# Editing a helical minibinder against a Drosophilinae phospholipase A2

A phenylalanine juts from the greasy helix near the start of this target, a phospholipase A2 from Drosophilinae flies. In the starting design, a 74-residue minibinder with three helices, several side chains gather around its ring. All structures here are modeled, so read every effect on binding as a prediction, not a measurement.

Target sequence: MLSRAAFLTVLLTLIYASHAAAGLSITVPGTKWCGPGNIAANYDDLGTEREVDTCCRAHDNCEEKIPPLEEAFGLRNDGFFPIFSCACESAFRNCLTALRNGHSLALGKIYFNTKEVCFGYGHPIVSCQEKQADLFETRCLSYRVDEGQPQRWQFYDLALYTHVSGSEEDSRD

Starting binder: QGYELSPEFQAEVDALGEKMLAYLESEDDDPEEMMRLLEEYEEMLRNTTPEAAAHMRAIEGLVRFEYFGELPEQ

Structure prediction before any mutation:
């Protein structure tokens, strides 16, 4: 946890120092939509990294989210950045993986390795069936649920980001 | 390139940024390499001017706030 967050902090610092005069913008260089908030003048305004920025724009405009320190969908976001629905996050992951290059891989790692959860509607989770783990953390990839209970909004783990040939793996949570 | 940092320090910033980005662009997640790159950053800041180091630390604070939700200093 500390090492991954520290690594991403340093990387983003180096990126902004390389491209931003005086560090005024913290969006990924070449983009208007990739980062906290956006610097786009309007919806149609894309940076020079148009393909990646189109993915970020779609994600930023997803309506299914819980703002920082708020409640929605019967869930509370105790953090300082939005939590998005699993549908929004899956669409973003698929958009990035479809680009199949190092830049989209790096951005996917920046995003999905800093964001731990999404929210979705489904039968209550009983336990984790499959886990993804590294030295720093564990993420659940699939769940055992109680199909005898009504569906509810709940949090699910986001998988760590990997760049695979073709589409994202079919292991929806 | 022609910005606030000296050309020499800017080249170090660019080079380390490229190394760290290449680490993320690879499919390999060696934790020891991650730690080595973090140590290289701290060494770079120890070996530059106090003004350049302070500039980098200010950007770190902004990144922590904007990406990780850490509250800014009062």
């Amino acid at each position: 946890m500390l090492s991954r967050a520290a690594f991403l902090t340093v990387l983003l610092t180096l990126i902004y120092a390389s491209h931003a005069a005086a560090g005024l913008s913290i969006t990924v260089p070449g983009t208007k939509w990739c980062g906290p908030g956006n610097i786009a003048a309007n919806y149609d305004d894309l940076g020079t990294e148009r393909e990646v920025d189109t993915c970020c724009r779609a994600h930023d405009n997803c309506e299914e989210k819980i703002p920082p320190l708020e409640e929605a969908f019967g869930l509370r976001n105790d953090g300082f950045f939005p939590i998005f629905s699993c549908a929004c996050e899956s669409a973003f992951r698929n958009c990035l993986t479809a680009l199949r290059n190092g830049h989209s891989l790096a951005l996917g790692k920046i995003y999905f390795n800093t964001k731990e959860v999404c929210f979705g509607y489904g039968h209550p989770i009983v336990s984790c069936q499959e886990k993804q783990a590294d030295l720093f953390e564990t993420r659940c990839l699939s769940y055992r649920v109680d199909e005898g209970q009504p569906q509810r909004w709940q949090f699910y783990d986001l998988a760590l980001y990997t760049h695979v040939s073709g589409s994202e793996e079919d292991s929806r949570d | 390139q022609g910005y606030e940092l000296s050309p020499e320090f800017q080249a170090e910033v660019d080079a380390l940024g490229e190394k760290m980005l290449a680490y993320l662009e690879s499919e390999d997640d060696d934790p020891e390499e991650m730690m080595r790159l973090l140590e290289e950053y701290e060494e770079m800041l120890r070996n530059t001017t106090p003004e350049a180091a302070a500039h980098m630390r200010a950007i770190e604070g902004l990144v922590r706030f904007e990406y990780f939700g850490e509250l800014p200093e009062q």

That phenylalanine is target F7, and binder M20, Y23, L24, M34, L37 and L38 surround it. The binder's third helix lies along target T9, L12, T13, Y16 and A17, while the end of its first helix reaches target G102 and K109. Every edit refers to a binder position, and each variant is built on and compared with the current lead, the best design so far.

## E25M

Variant E25M gives predicted affinity parity with the current lead. Binder E25, at the end of the first helix, rests against target G102. Methionine keeps that contact and also reaches target H103, while binder L71 drifts off target F80. The position appears to accept a long, flexible side chain without a charge. The edit is not kept.

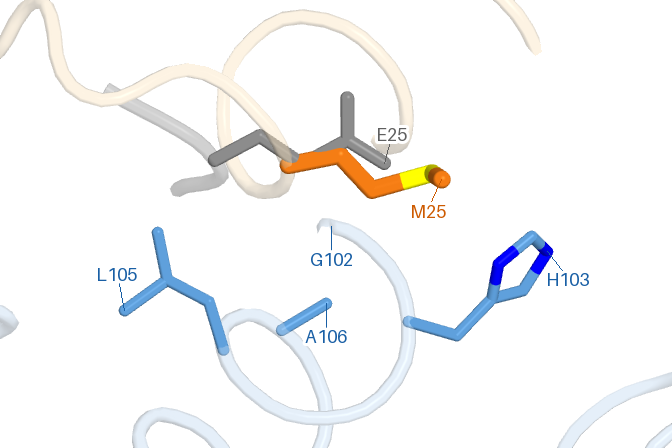
E25M beside target G102, H103, L105 and A106, with the old side chain in gray, the new one in orange and target residues in blue. In every panel, a dashed line is a polar contact in that particular model; the description keeps to bonds found in a majority of the models.

## E25D

The binder is changed by E25D, and what follows for predicted binding is impairment. Aspartate has the charge of glutamate but is one carbon shorter. It leaves target G102 and forms a salt bridge with target K109. Elsewhere, binder Q10 meets target S18, but binder L24 loses target L11 and binder L71 loses target F80. An exposed salt bridge competes with water, and this one may not repay the lost packing. The lead is unchanged.

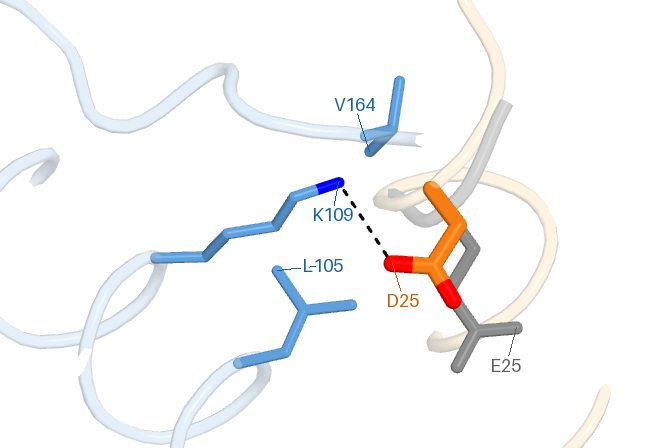
E25D with target L105, K109 and V164, the old binder overlaid on the new pose.

## L38M+L71M

L38M+L71M renders the binder neither more nor less potent at binding the target, according to the prediction. In the second helix, M38 covers target A6, F7 and V10 just as leucine does. In the tail, M71 takes over the contact with target F80. Both swaps conserve greasy character and approximate size, which fits the even result. Neither is carried forward.

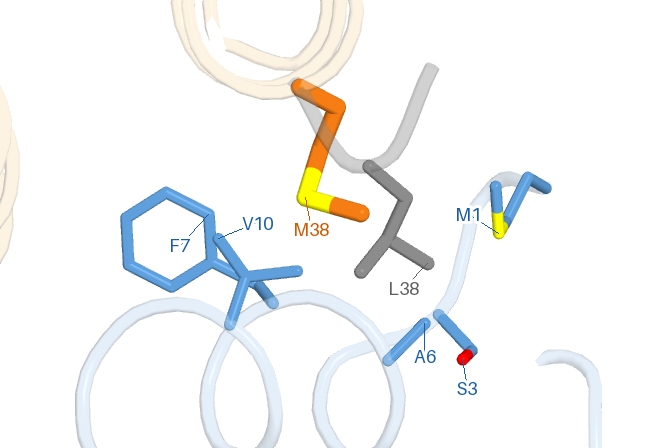
The L38M edit with target M1, S3, A6, F7 and V10.

## L71M

If the binder is given L71M alone, it is expected to bind the target no differently. This time the methionine makes no lasting contact with the target, where leucine lies against target F80. Since that contact can vanish at no evident cost, the tail probably contributes little here. The lead keeps L71.

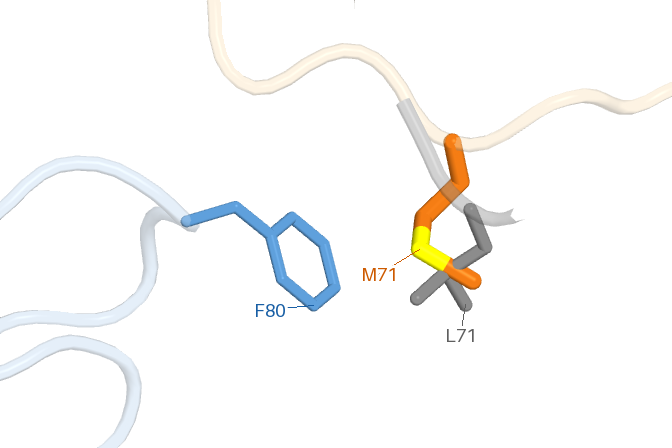
L71M and target F80.

## L71V

Variant L71V comes out at parity in predicted affinity. Valine is shorter than leucine and branches next to the backbone, yet it still touches target F80. Leucine, methionine and valine therefore serve about equally well, as suits a loosely held loop position. The edit is set aside.

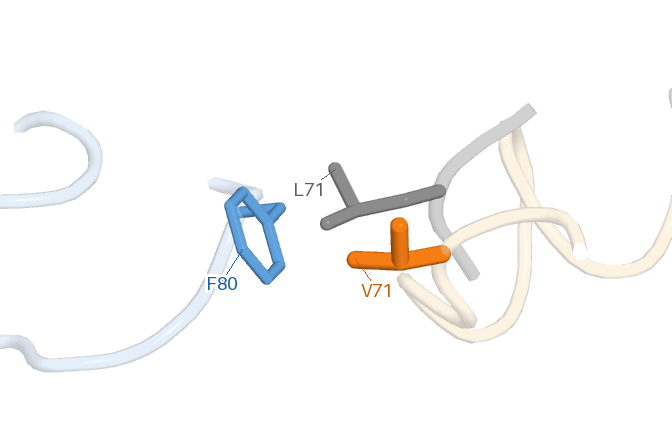
L71V and target F80.

## L38M

The binder is changed by L38M alone, with no net effect on computed binding. Methionine retains leucine's contacts with target A6, F7 and V10 and extends to target L2. That extra touch is near the target's chain end, which may be too mobile to reward it. The lead keeps L38.

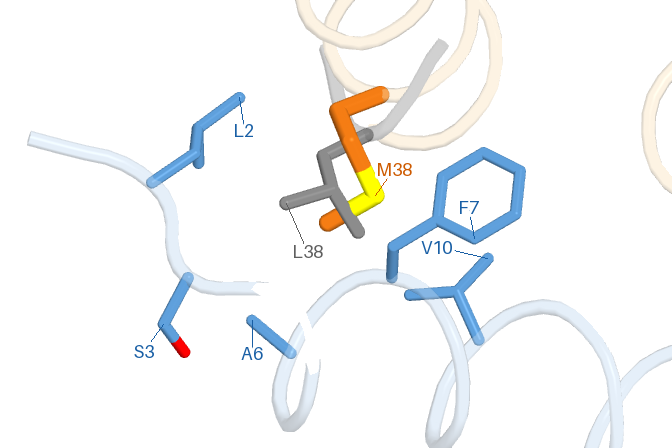
L38M with target L2, S3, A6, F7 and V10.

## F68I

F68I leaves the binder's predicted potency about where it was. At the end of the third helix, the F68 ring sits against target A5, T9 and T114. The smaller isoleucine only grazes these residues and target L8. Meanwhile binder L62 gains target Y16, and binder E66 gains target F81. These neighboring contacts may offset the looser fit, or the ring may simply contribute little. F68 stays.

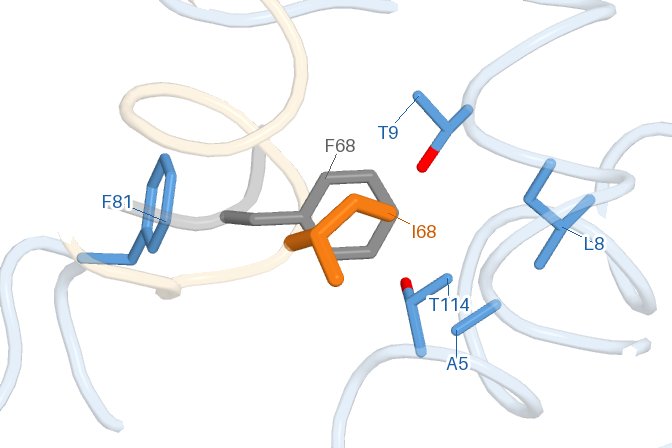
F68I with target A5, L8, T9, F81 and T114.

## E25M+R64K

Given E25M+R64K, the binder is predicted to bind much as the current lead does. M25 again spans target G102 and H103. In the third helix, lysine replaces arginine against target T9, preserving both the positive charge and a long hydrocarbon stem. The contact seems not to require arginine's particular head group. Neither edit is adopted.

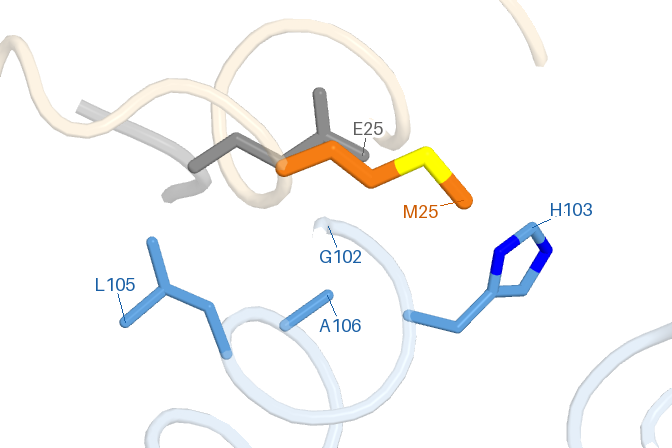
The E25M edit with target G102, H103, L105 and A106.

## L62M

Variant L62M yields a gain in predicted affinity. Binder L62, in the third helix, leans on target I26, whereas the methionine has no persistent partner on the target. The new contacts arise elsewhere: binder E25 forms a hydrogen bond with target H103, and binder E66 settles against target F81.

The local contacts thus do not explain the gain. One possibility is that the unbranched, flexible methionine lets the binder seat itself a little differently. L62M enters the current lead.

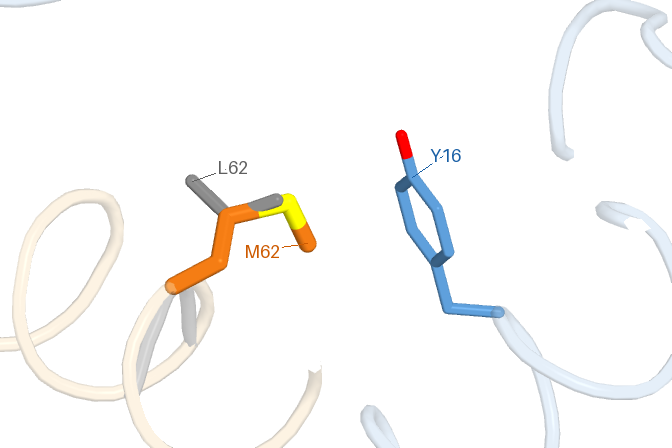
L62M near target Y16, the old binder overlaid on the new pose.

## I59L+F65K

The binder is changed by I59L+F65K, and what follows is a predicted enhancement of binding. Both positions lie in the third helix. L59 meets target T13, Y16 and A17, as isoleucine does, and K65 replaces phenylalanine against target F80. Binder R64 loses its contact with target T9.

With the edited residues keeping their partners, the contacts offer no clear cause. Leucine generally suits a helix better than isoleucine, and lysine can lay its stem on an aromatic ring while its charge stays in water. Either could help, but no variant separates them. Both join the current lead.

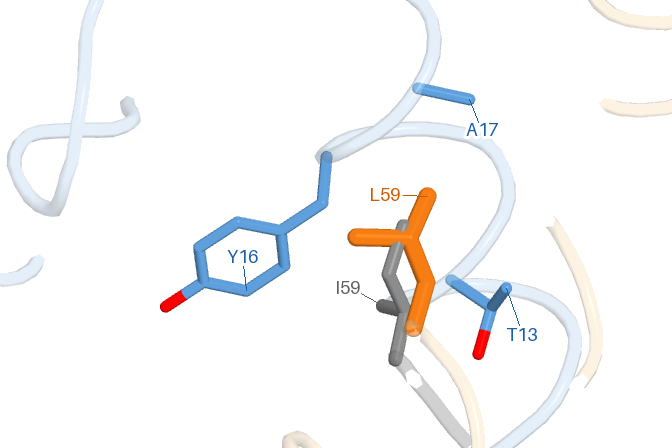
The I59L edit with target T13, Y16 and A17.

## Y67I

Y67I renders the binder less potent at binding the target in the prediction. Binder Y67, late in the third helix, packs against target L12, Y16 and F81 and makes a hydrogen bond to that Y16. Isoleucine retains only target L12. Binder K65 and E66 also lose target F80, and binder L21 loses target L11.

A greasy side chain alone appears insufficient here. Tyrosine offers a broad ring together with a hydroxyl group, although this edit removes both and cannot show which matters more. The lead keeps Y67.

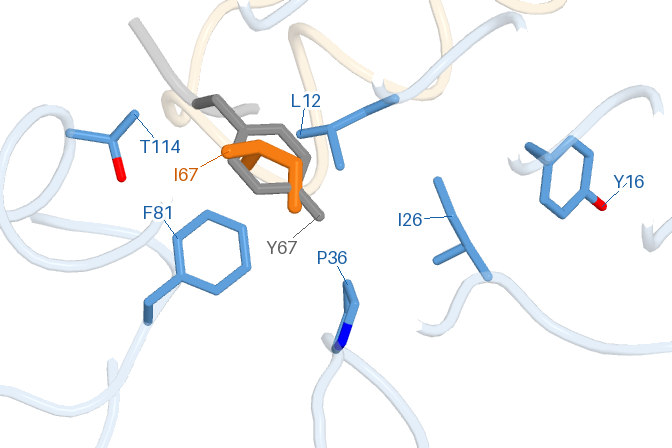
Y67I with target L12, Y16, I26, P36, F81 and T114.

## Y23N+E25D

If the binder is given Y23N+E25D, it is expected to bind the target far worse. In the first helix, N23 still touches target F7, but a small polar amide is a poor substitute for an aromatic ring. D25 abandons target G102 and H103, including the hydrogen bond, for target L105.

The whole binder shifts. Its L24 loses target I110, and its S26 loses a backbone hydrogen bond to target K109. New contacts, such as binder M62 with target I26, evidently do not compensate. E25D alone was unfavorable in an earlier lead, so the loss cannot be assigned to Y23N alone. Both edits are dropped.

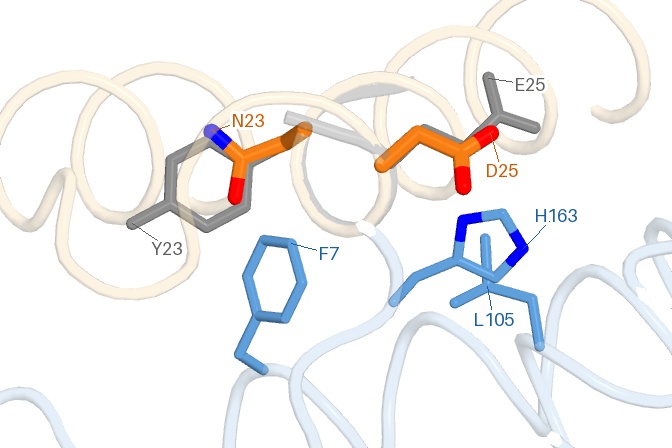
Y23N+E25D with target F7, L105 and H163, the old binder overlaid on the new pose.

## G17M+E25L

Variant G17M+E25L shows a large loss in predicted affinity. Binder G17, midway along the first helix, only brushes target L11 and L14. Methionine puts a long side chain into that space, against target L14, I15 and S18. L25 moves from target G102 and H103 to L105 and A106 and cannot make glutamate's hydrogen bond.

Binder V13 gains target A17 and S18, but target K109 loses both its hydrogen bond to the binder S26 backbone and its salt bridge with binder D29. Binder M34 also leaves target S3. Added bulk at position 17 may wedge the helices apart, or leucine may fit poorly at 25; the pair cannot distinguish these causes. Neither edit is kept.

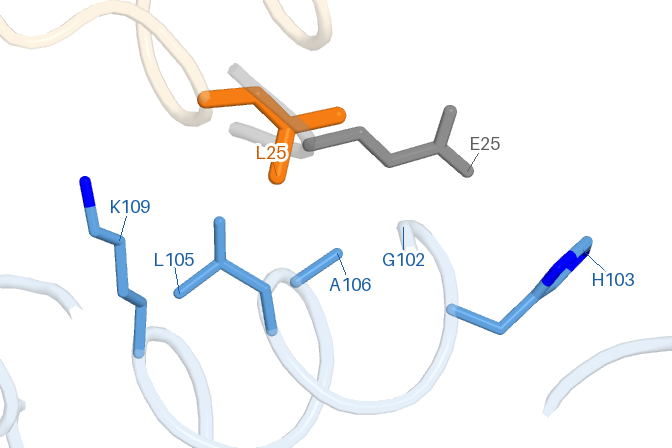
The E25L edit with target G102, H103, L105, A106 and K109.

## M20K

The binder is changed by M20K, and the predicted result is severe impairment. Binder M20 sits at the heart of the first helix's contact face, against target F7, V10 and L11. With lysine there, no reliable bound arrangement emerges, so new contacts cannot be described. The side chains are similar in length, but lysine ends in a charge. The likely problem is the cost of taking that charge out of water and burying it among hydrocarbons. M20 stays.

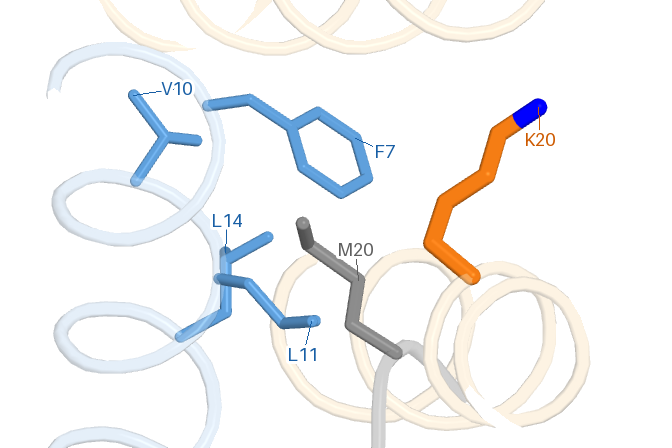
M20K with target F7, V10, L11 and L14.

## S26Q

S26Q renders the binder more potent at binding the target, as modeled. Position 26 lies in the loop after the first helix. Serine and glutamine make the same hydrogen bond to target K109, using the backbone, while the salt bridge from binder D29 to that lysine disappears. These contacts do not account for the gain, though they suggest the salt bridge is dispensable. S26Q is carried into the current lead.

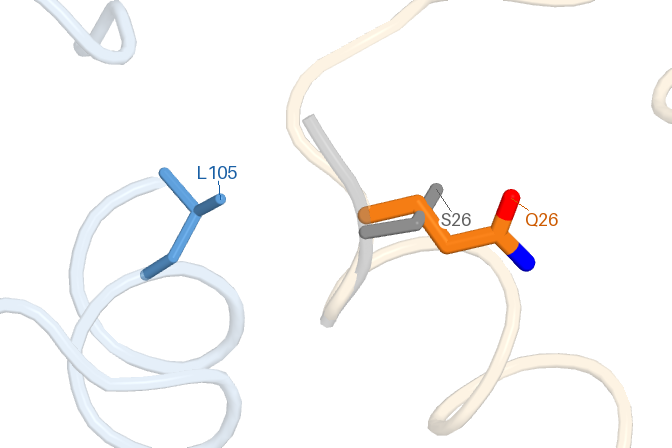
S26Q near target L105.

## E25M+L38M

Given E25M+L38M, the binder is predicted to bind the target worse. M25 lies against target G102 and H103 but gives up the hydrogen bond that E25 now makes to the histidine. M38 keeps leucine's partners, target A6, F7 and V10. Each edit was neutral in the starting design, a reminder that tolerance need not survive combination or a change of background. The missing hydrogen bond is a possible contributor, but its effect is not isolated. The lead is unchanged.

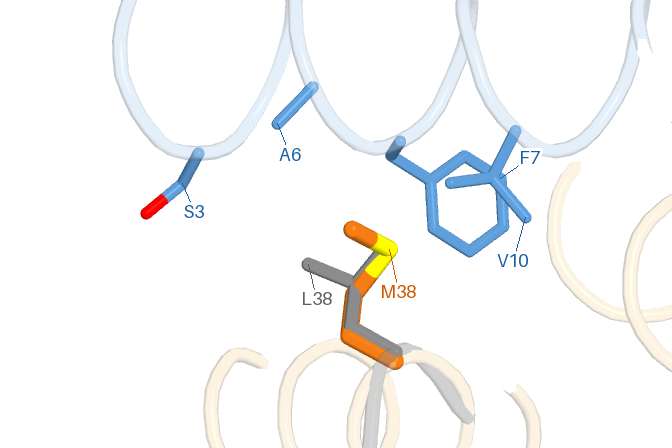
The L38M edit with target S3, A6, F7 and V10.

## E12A+E25M

Variant E12A+E25M gives parity in predicted affinity. Position 12, in the first helix, has no stable target contact as either glutamate or alanine. M25 again trades the hydrogen bond to target H103 for packing, and binder L21 moves from target L11 to V28. The hydrogen bond can therefore go without a net penalty, so it is unlikely to be the whole explanation for E25M+L38M, unless helix-favoring alanine compensates here. Neither edit is kept.

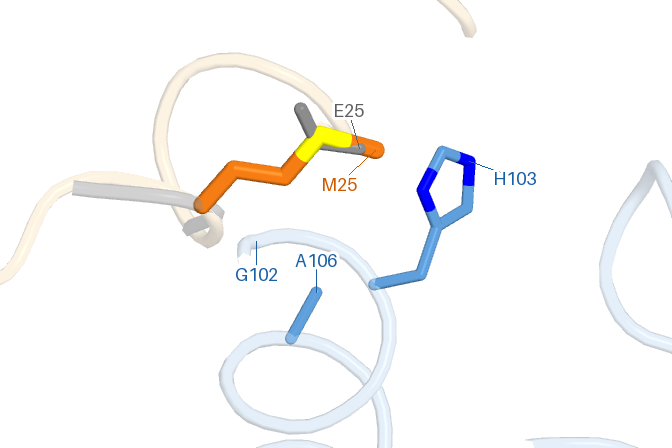
The E25M edit with target G102, H103 and A106.

## The resulting design

The best design carries S26Q+I59L+L62M+F65K. Its predicted binding is far better than that of the starting design, and its interface is modeled with confidence. In this structure, binder M62 does rest on target Y16.

Final binder: QGYELSPEFQAEVDALGEKMLAYLEQEDDDPEEMMRLLEEYEEMLRNTTPEAAAHMRALEGMVRKEYFGELPEQ

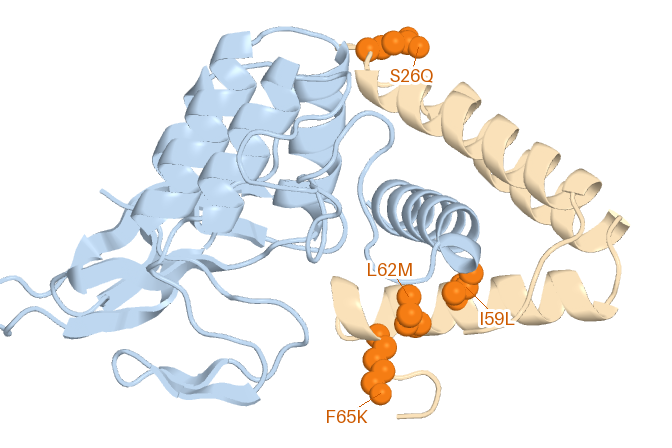
The whole final complex, with the target in pale blue, the binder in pale orange and side chains that differ from the start as orange spheres.

## What this target wants from a binder

The predictions favor a greasy cradle for target F7, V10 and L11, built from binder M20, Y23, L24, M34, L37 and L38. Position 20 is best kept hydrophobic and uncharged. Around target L12, Y16 and F81, they favor tyrosine at binder position 67, with its ring and hydrogen bond, over isoleucine. The same helix does best with methionine at 62 and with L59 and K65 as a pair.

Near target G102, H103 and K109, the predictions favor glutamine at binder position 26, the backbone hydrogen bonds from positions 24 and 26 to the lysine, and a long side chain at 25. Glutamate is the safest choice at 25, and methionine is usually tolerated. Positions 64, 68 and 71 accept the substitutions tried, without benefit.

The predictions argue against a buried charge at 20, aspartate at 25, and the combinations Y23N+E25D, G17M+E25L and E25M+L38M. They also caution against judging an edit by its new contacts alone, since an added salt bridge or extra packing can accompany a poorer fit overall.